The target is papillomavirus protein E6.

Target sequence: MYLTEQIMDRPKPRTVKELADTLVIPLIDLLIPCKFCNRFLSYFELLNFDHKCLQLIWTEEDLVYGLCSSCAYASAQLEFTHFFQFAVVGKDIETVEGTAIGNICIRCRYCFKLLDLVEKLATCYKFEQFYKVRNSWKGLCRHCGSVE

Starting sequence of the 94-residue minibinder: SPSPEERKKMIKAIKEAISLLEKILKESEKTGKIPFTEEDKERAKRLVKKANLNIAPVLLEMLYHYAQGGDYERGMRVLKNIIKFLKLALAELQ

Predicted starting complex, target first:
């Protein structure tokens, strides 16, 4: 039995909530820098990080990074522009992937939020598109869809 | 898992880190400022790495930022939390 593994070699937290709980730090005190710009995420960005189902990035030096809203948007635009592959209309994504849409991971093309089932089905109902970008699926979350 | 020799080195490193941070805590309580320098931060990070405490570097970075920014209240909470983590880790190794 490895006592050291249980207290010292723990899996690194992947969510903001797990990190805050592990550090015993209230969310308002937590300083997580953005991977791209190194500015600390705001309280609102910390709350939304987990809602978007984003994952924290850990370096070999045991430092942690997140992703701020501005850099998420900028990165998403660059990725879409430079790595767009093809688009499909609604439920045709199931034919391409050979599985039900509920089993297909799709992220918002603007903010990277992982789409829930309702968001995926809304795209299908409206006969809107899913986009294959750098070997991953993109769509439109309800928040970004309400602005567009 | 660590060998007996690795365990002894980990215990020594944790004790040194606690000593460093408790000295800073006492000075902070006397002065109302946290004298945690970049040099202190890098030394503490090396010590916690020797002890395989993979979450502690994050707390040391936070402590440094609060200390440099003059946020005494948050800095003191983080400092006390780091010392608590180190004491728990020490107790588990002994």
């Amino acid at each position: 039995m490895y006592l050291t593994e249980q207290i010292m070699d723990r899996p690194k937290p992947r969510t903001v909530k797990e990190l805050a709980d592990t550090l015993v730090i209230p969310l308002i005190d937590l300083l997580i820098p953005c991977k791209f710009c190194n500015r600390f995420l705001s309280y609102f960005e910390l709350l939304n990080f987990d809602h978007k189902c984003l994952q924290l990035i850990w370096t070999e030096e045991d430092l942690v990074y997140g992703l701020c809203s501005s850099c998420a948007y900028a990165s998403a635009q660059l990725e879409f522009t430079h790595f767009f592959q093809f688009a499909v209309v609604g439920k045709d994504i199931e034919t391409v992937e050979g599985t039900a849409i509920g089993n297909i991971c799709i992220r918002c093309r603007y903010c990277f939020k992982l789409l829930d089932l309702v968001e995926k089905l809304a795209t299908c109902y409206k006969f809107e598109q899913f986009y294959k970008v750098r070997n991953s699926w993109k769509g439109l979350c309800r928040h970004c869809g309400s602005v567009e | 898992s660590p060998s007996p020799e690795e365990r002894k080195k980990m215990i020594k490193a944790i004790k040194e880190a606690i000593s460093l941070l408790e000295k800073i805590l006492k000075e902070s309580e006397k002065t109302g400022k946290i004298p945690f320098t970049e040099e202190d931060k890098e030394r503490a990070k090396r010590l916690v790495k020797k002890a395989n405490l993979n979450i502690a570097p994050v707390l040391l970075e936070m402590l440094y930022h609060y200390a440099q920014g003059g946020d005494y209240e948050r800095g003191m909470r983080v400092l006390k939390n780091i010392i608590k983590f180190l004491k728990l880790a020490l107790a588990e190794l002994q």

All structures, and the effect of every replacement, are inferred from a prediction model rather than measured.

The first mutant, Leu93Phe in the binder's fourth helix, scores about level with the starting design. Leucine rests against target Met8, and phenylalanine does the same, so the larger ring finds no new partner. Elsewhere, binder Asn54 loses its hydrogen bond to the backbone of target Arg10. The starting design remains the parent sequence.

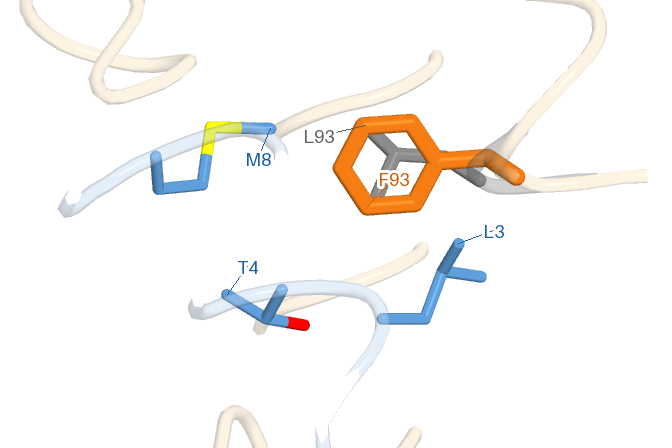
Leu93Phe, with the old side chain in gray, the new one in orange, and target Leu3, Thr4 and Met8 in blue. Throughout, dashed lines are the polar contacts of just the one model drawn; some don't hold up in repeat predictions, and the text doesn't count them.

Met62Ile, in the third helix, is favored by the calculation and becomes the parent sequence. Methionine reaches target Ile25, Leu30 and Leu31, whereas isoleucine keeps only Leu31. The bond from binder Asn54 to target Arg10 also goes, as does the contact of binder Leu93 with target Met8. These losses do not explain the gain, though a shorter, stiffer side chain may cost less to fix in place.

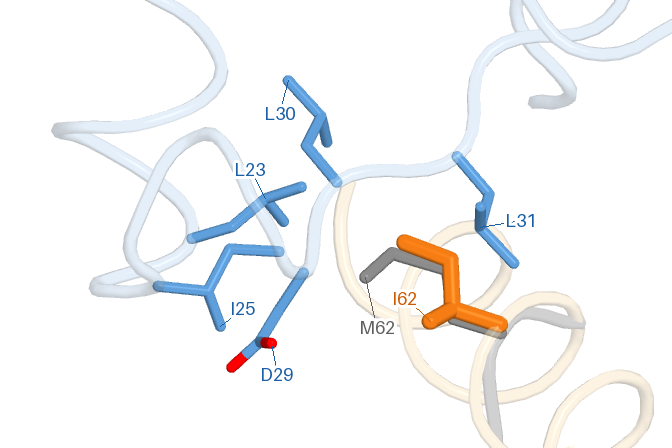
Met62Ile with target Leu23, Ile25, Asp29, Leu30 and Leu31.

With Ala51Gly, in the second helix, predicted affinity rises. Alanine and glycine both only graze target Met8, but binder Leu93 regains its packing against that residue. Removing the methyl group may let the helices settle differently around Met8, which would be an indirect benefit. Gly51 joins Ile62 in the parent sequence.

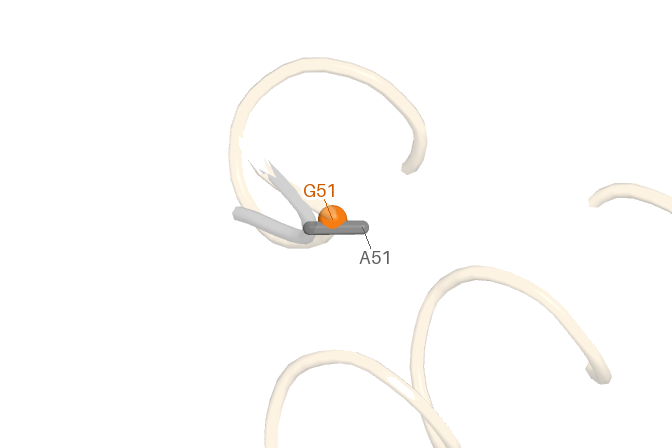
Ala51Gly, with no target residue near enough to be drawn.

Asn81Thr, in the fourth helix, scores far below the parent sequence and is dropped. Asparagine makes a hydrogen bond to the backbone of target Val24. The mutant cannot be placed reliably on the target, so its contacts are unknown. Threonine is shorter and branched, and its hydroxyl probably cannot reach where the amide does.

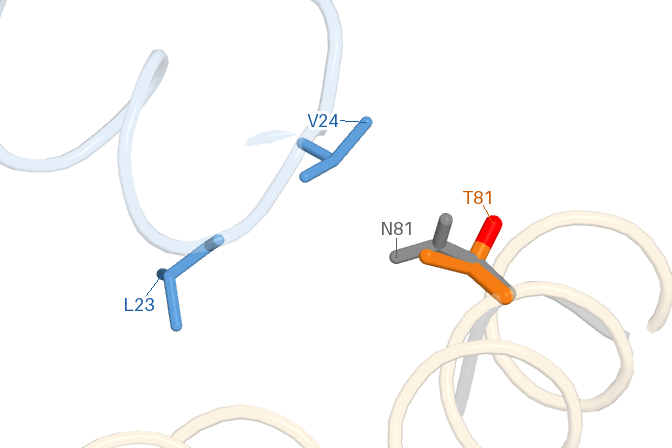
Asn81Thr laid onto the parent sequence's pose, with target Leu23 and Val24.

The calculation disfavors Ile55Ser, in the third helix. Isoleucine lies against target Pro13, Thr22 and Leu23, while the small, polar serine only skims these and Trp58. Binder Asn54 also loses contact with target Lys12. A new salt bridge from binder Lys49 to target Asp62 apparently cannot make up for the missing nonpolar packing, and Ile55 stays.

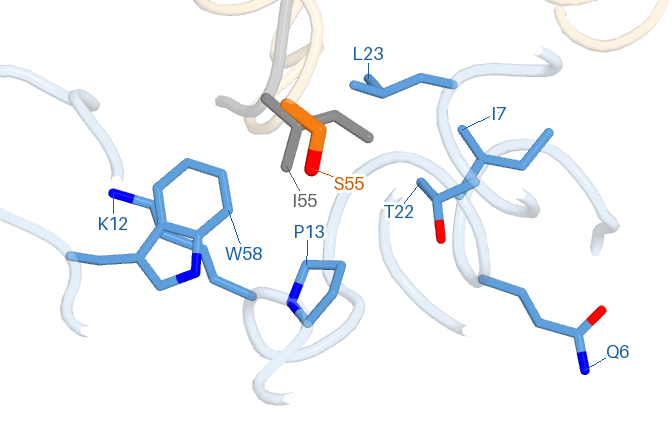
Ile55Ser among target residues including Lys12, Pro13, Thr22, Leu23 and Trp58.

Predicted affinity falls with His65Tyr, farther along the third helix. Both rings contact target Leu31 and Phe40, so the contacts offer no clear reason. The longer tyrosine may simply fit this spot less comfortably. The parent sequence keeps histidine.

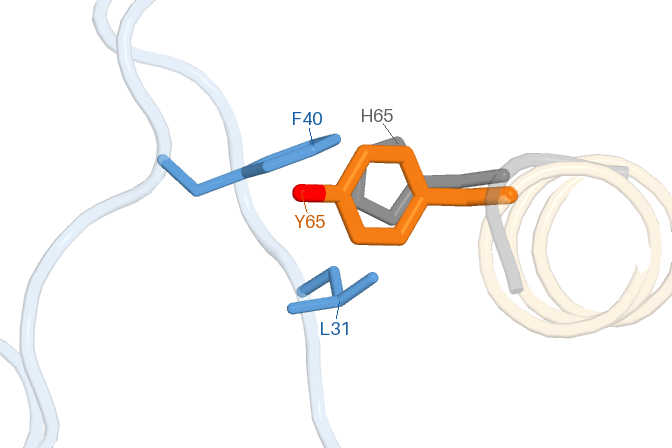
His65Tyr beside target Leu31 and Phe40.

Asn54Asp, in the loop before the third helix, scores below the parent sequence and is not kept. The neutral asparagine leans on target Lys12. Aspartate might be expected to pair with that lysine, but in the model its negative charge sits close to target Asp62. Since the two side chains are nearly the same shape, repulsion is the likely cause.

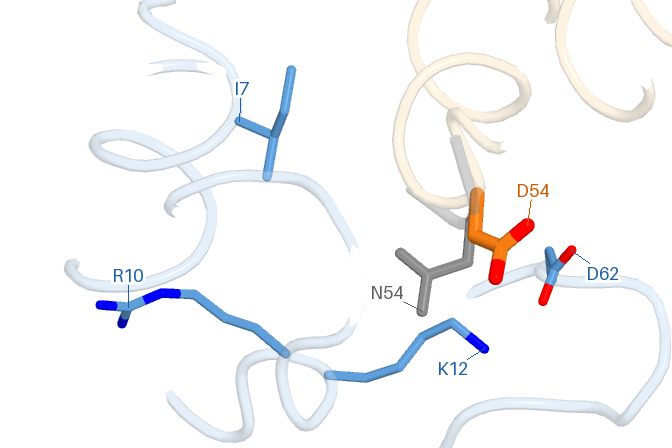
Asn54Asp with target Ile7, Arg10, Lys12 and Asp62.

Glu61Val, in the binder's third helix, leaves predicted affinity about unchanged and is not adopted. Glutamate lies along target Leu63, which the shorter valine hardly reaches. Binder Asn54, Pro57 and His65 lose their respective contacts with target Lys12, Asp62 and Leu31. Meanwhile, binder Ile55 picks up target Lys12, and binder Lys49 forms a salt bridge with target Asp62. The gains and losses may roughly cancel.

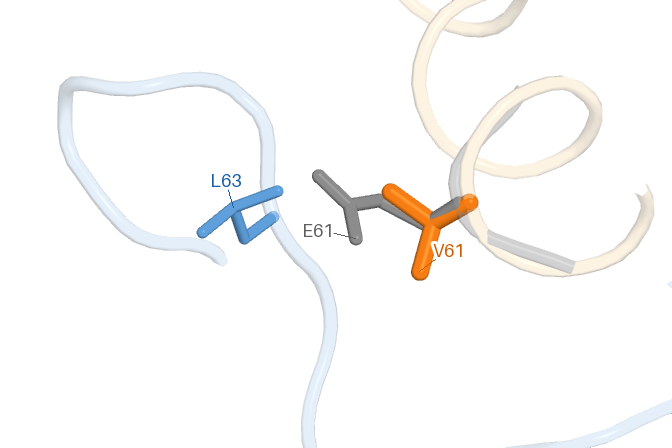
Glu61Val next to target Leu63.

Ile55Gly is strongly disfavored by the calculation and is discarded. The packing of isoleucine against target Pro13, Thr22 and Leu23 shrinks to a faint touch on Leu23. Binder Asn54 and Glu61 lose hold of target Lys12 and Leu63, respectively, although binder Phe85 gains target Leu3. The decline from isoleucine through serine to glycine suggests that this site needs nonpolar bulk, and glycine may also loosen the third helix.

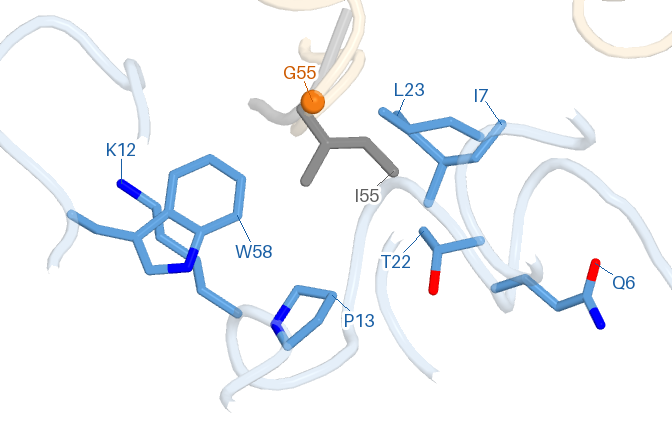
Ile55Gly with target residues including Pro13, Thr22, Leu23 and Trp58.

Leu59Lys, also in the third helix, scores above the parent sequence. Leucine offers only packing against target Leu23. Lysine preserves that packing and adds a hydrogen bond to the same residue's backbone, while binder Arg74 comes to rest against target Asp29. Lysine seems to suit the site because its carbon chain can cover a nonpolar surface while its amino group reaches a carbonyl. The replacement is carried forward with Gly51 and Ile62.

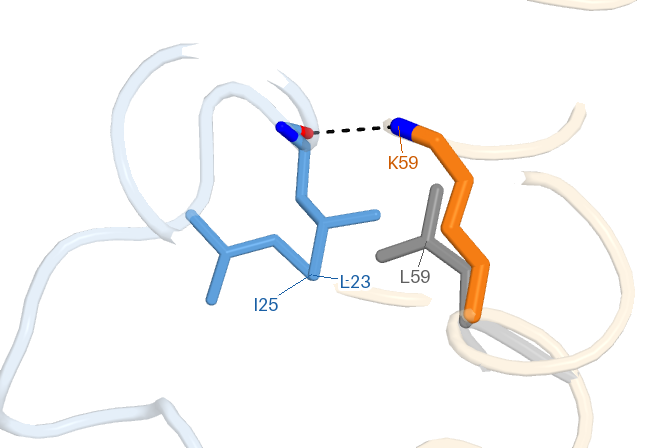
Leu59Lys beside target Leu23 and Ile25.

The calculation is indifferent to Leu20Ile, in the first helix. Neither side chain makes a lasting contact with the target, and exchanging two hydrophobic isomers presumably disturbs the binder little. Leu20 is retained.

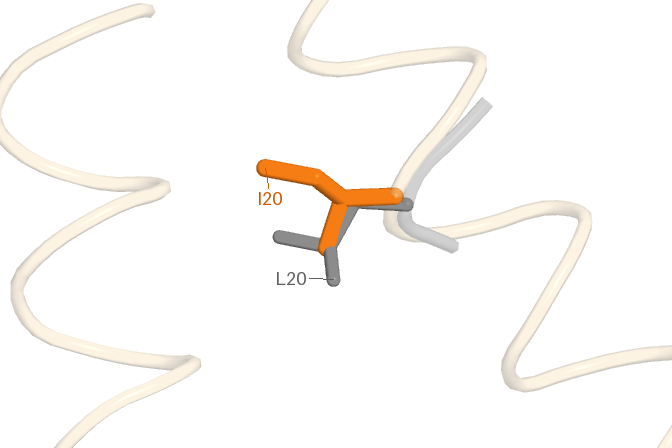
Leu20Ile, with no target residue within drawing range.

Glu38Lys, in the second helix, scores on a par with the parent sequence and is set aside. The charge is reversed, but neither residue engages the target consistently, which probably explains the lack of effect.

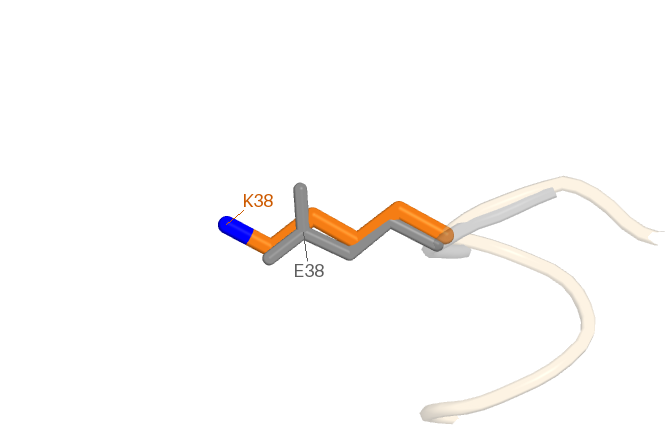
Glu38Lys, without any target residue close enough to show.

The opposite reversal in the same helix, Lys50Glu, makes no appreciable difference to predicted affinity. Neither lysine nor glutamate has a regular partner on the target. Taken with Asn54Asp, this suggests that the cost of a new negative charge depends on its immediate neighbors. Lys50 remains.

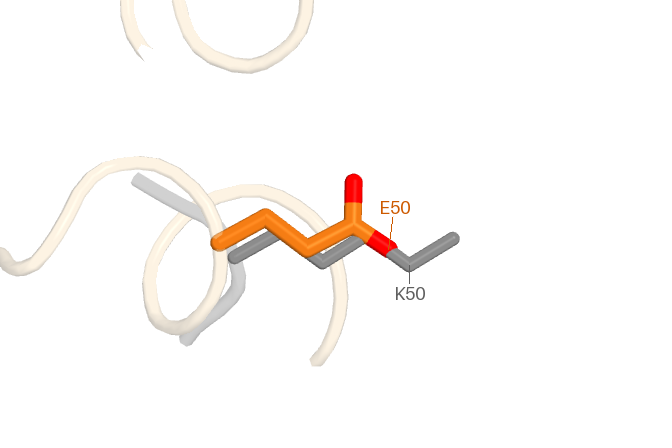
Lys50Glu, with no target residue near enough to appear.

Lys49Arg, one position earlier, roughly ties with the parent sequence. Lysine only brushes target Glu61, whereas arginine donates a hydrogen bond to its backbone, and binder Leu53 gains packing against target Ile7. The added contacts bring no computed benefit, perhaps because immobilizing a long side chain and stripping away its water offsets the bond. Lysine is kept.

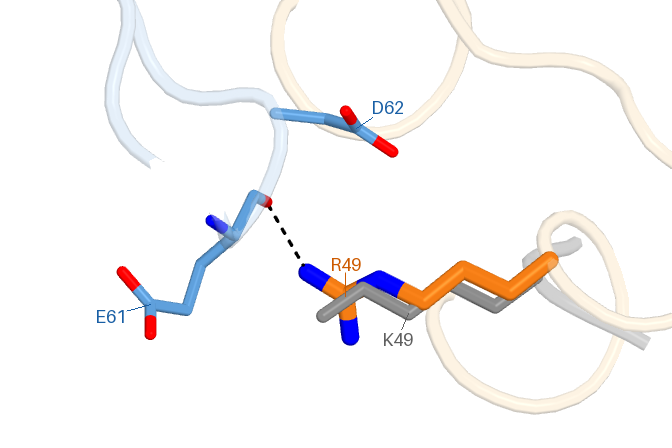
Lys49Arg with target Glu61 and Asp62.

With Val58Gly, in the third helix, predicted affinity falls sharply. Valine nestles among target Leu23, Trp58, Leu63 and Val64, and without it the model finds no trustworthy arrangement of the complex. Glycine probably leaves this hydrophobic patch unfilled and may weaken the helix as well. The parent sequence keeps Val58.

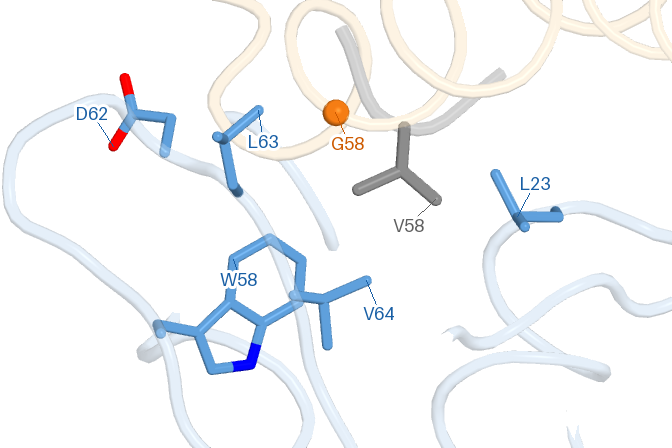
Val58Gly among target Leu23, Trp58, Asp62, Leu63 and Val64.

Leu88Phe, in the fourth helix, is neither favored nor disfavored and is not carried forward. Leucine has no persistent target contact, while phenylalanine reaches target Leu3 and Ile7. As with Leu93Phe, an aromatic ring against the target's amino-terminal helix appears to add little.

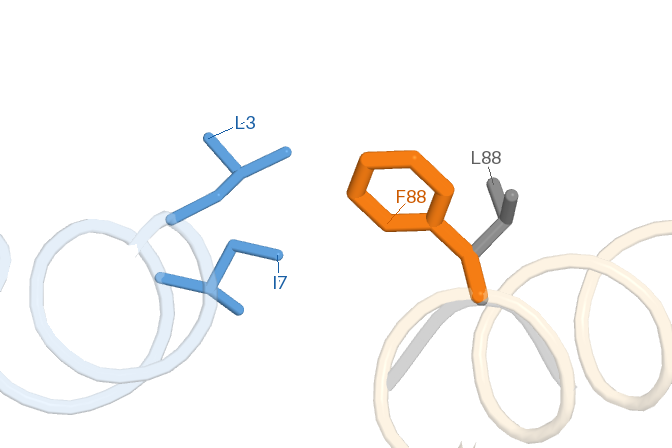
Leu88Phe beside target Leu3 and Ile7.

The best design overall combines Ala51Gly, Leu59Lys and Met62Ile. It scores far above the starting design, and its interface is predicted with confidence.

Final sequence: SPSPEERKKMIKAIKEAISLLEKILKESEKTGKIPFTEEDKERAKRLVKKGNLNIAPVKLEILYHYAQGGDYERGMRVLKNIIKFLKLALAELQ

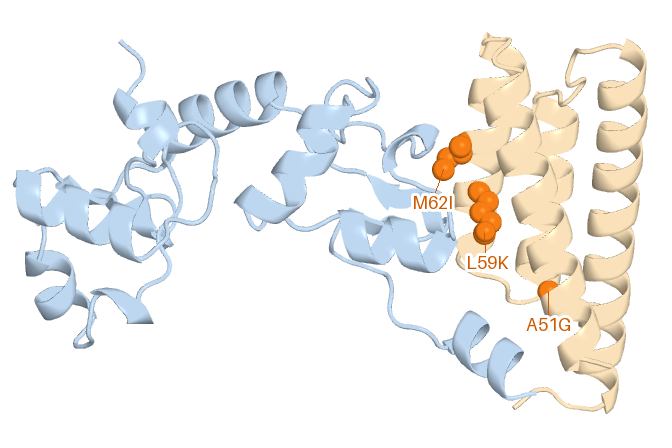
The final complex, with the target in pale blue, the binder in pale orange, and the replacements Ala51Gly, Leu59Lys and Met62Ile as orange spheres.

Against E6, the predictions favor a binder whose third helix lays branched hydrophobic side chains on the target's nonpolar surface. Binder Val58 fills the patch formed by target Leu23, Trp58, Leu63 and Val64, and binder Ile55 covers target Thr22 and Leu23. Isoleucine is preferred to methionine at binder position 62, against target Leu31, and histidine to tyrosine at position 65, against target Phe40. In the second helix, glycine is preferred to alanine at position 51, for reasons that remain uncertain.

Around this core, the predictions favor polar groups that can reach the target's backbone: binder Lys59 bonds to target Leu23, and binder Asn81 to target Leu23 and Val24. The final model also holds target Asp29 through a backbone hydrogen bond from binder Tyr66 and salt bridges from binder Arg74 and Arg77, though no mutant tests these.

The changes to avoid in the binder, by these predictions, are stripping nonpolar bulk from position 55 or 58, exchanging the amide at 81 for threonine, and placing a negative charge at 54, near target Asp62. Larger rings at 88 or 93, arginine at 49 and charge reversals away from the interface bring no predicted gain.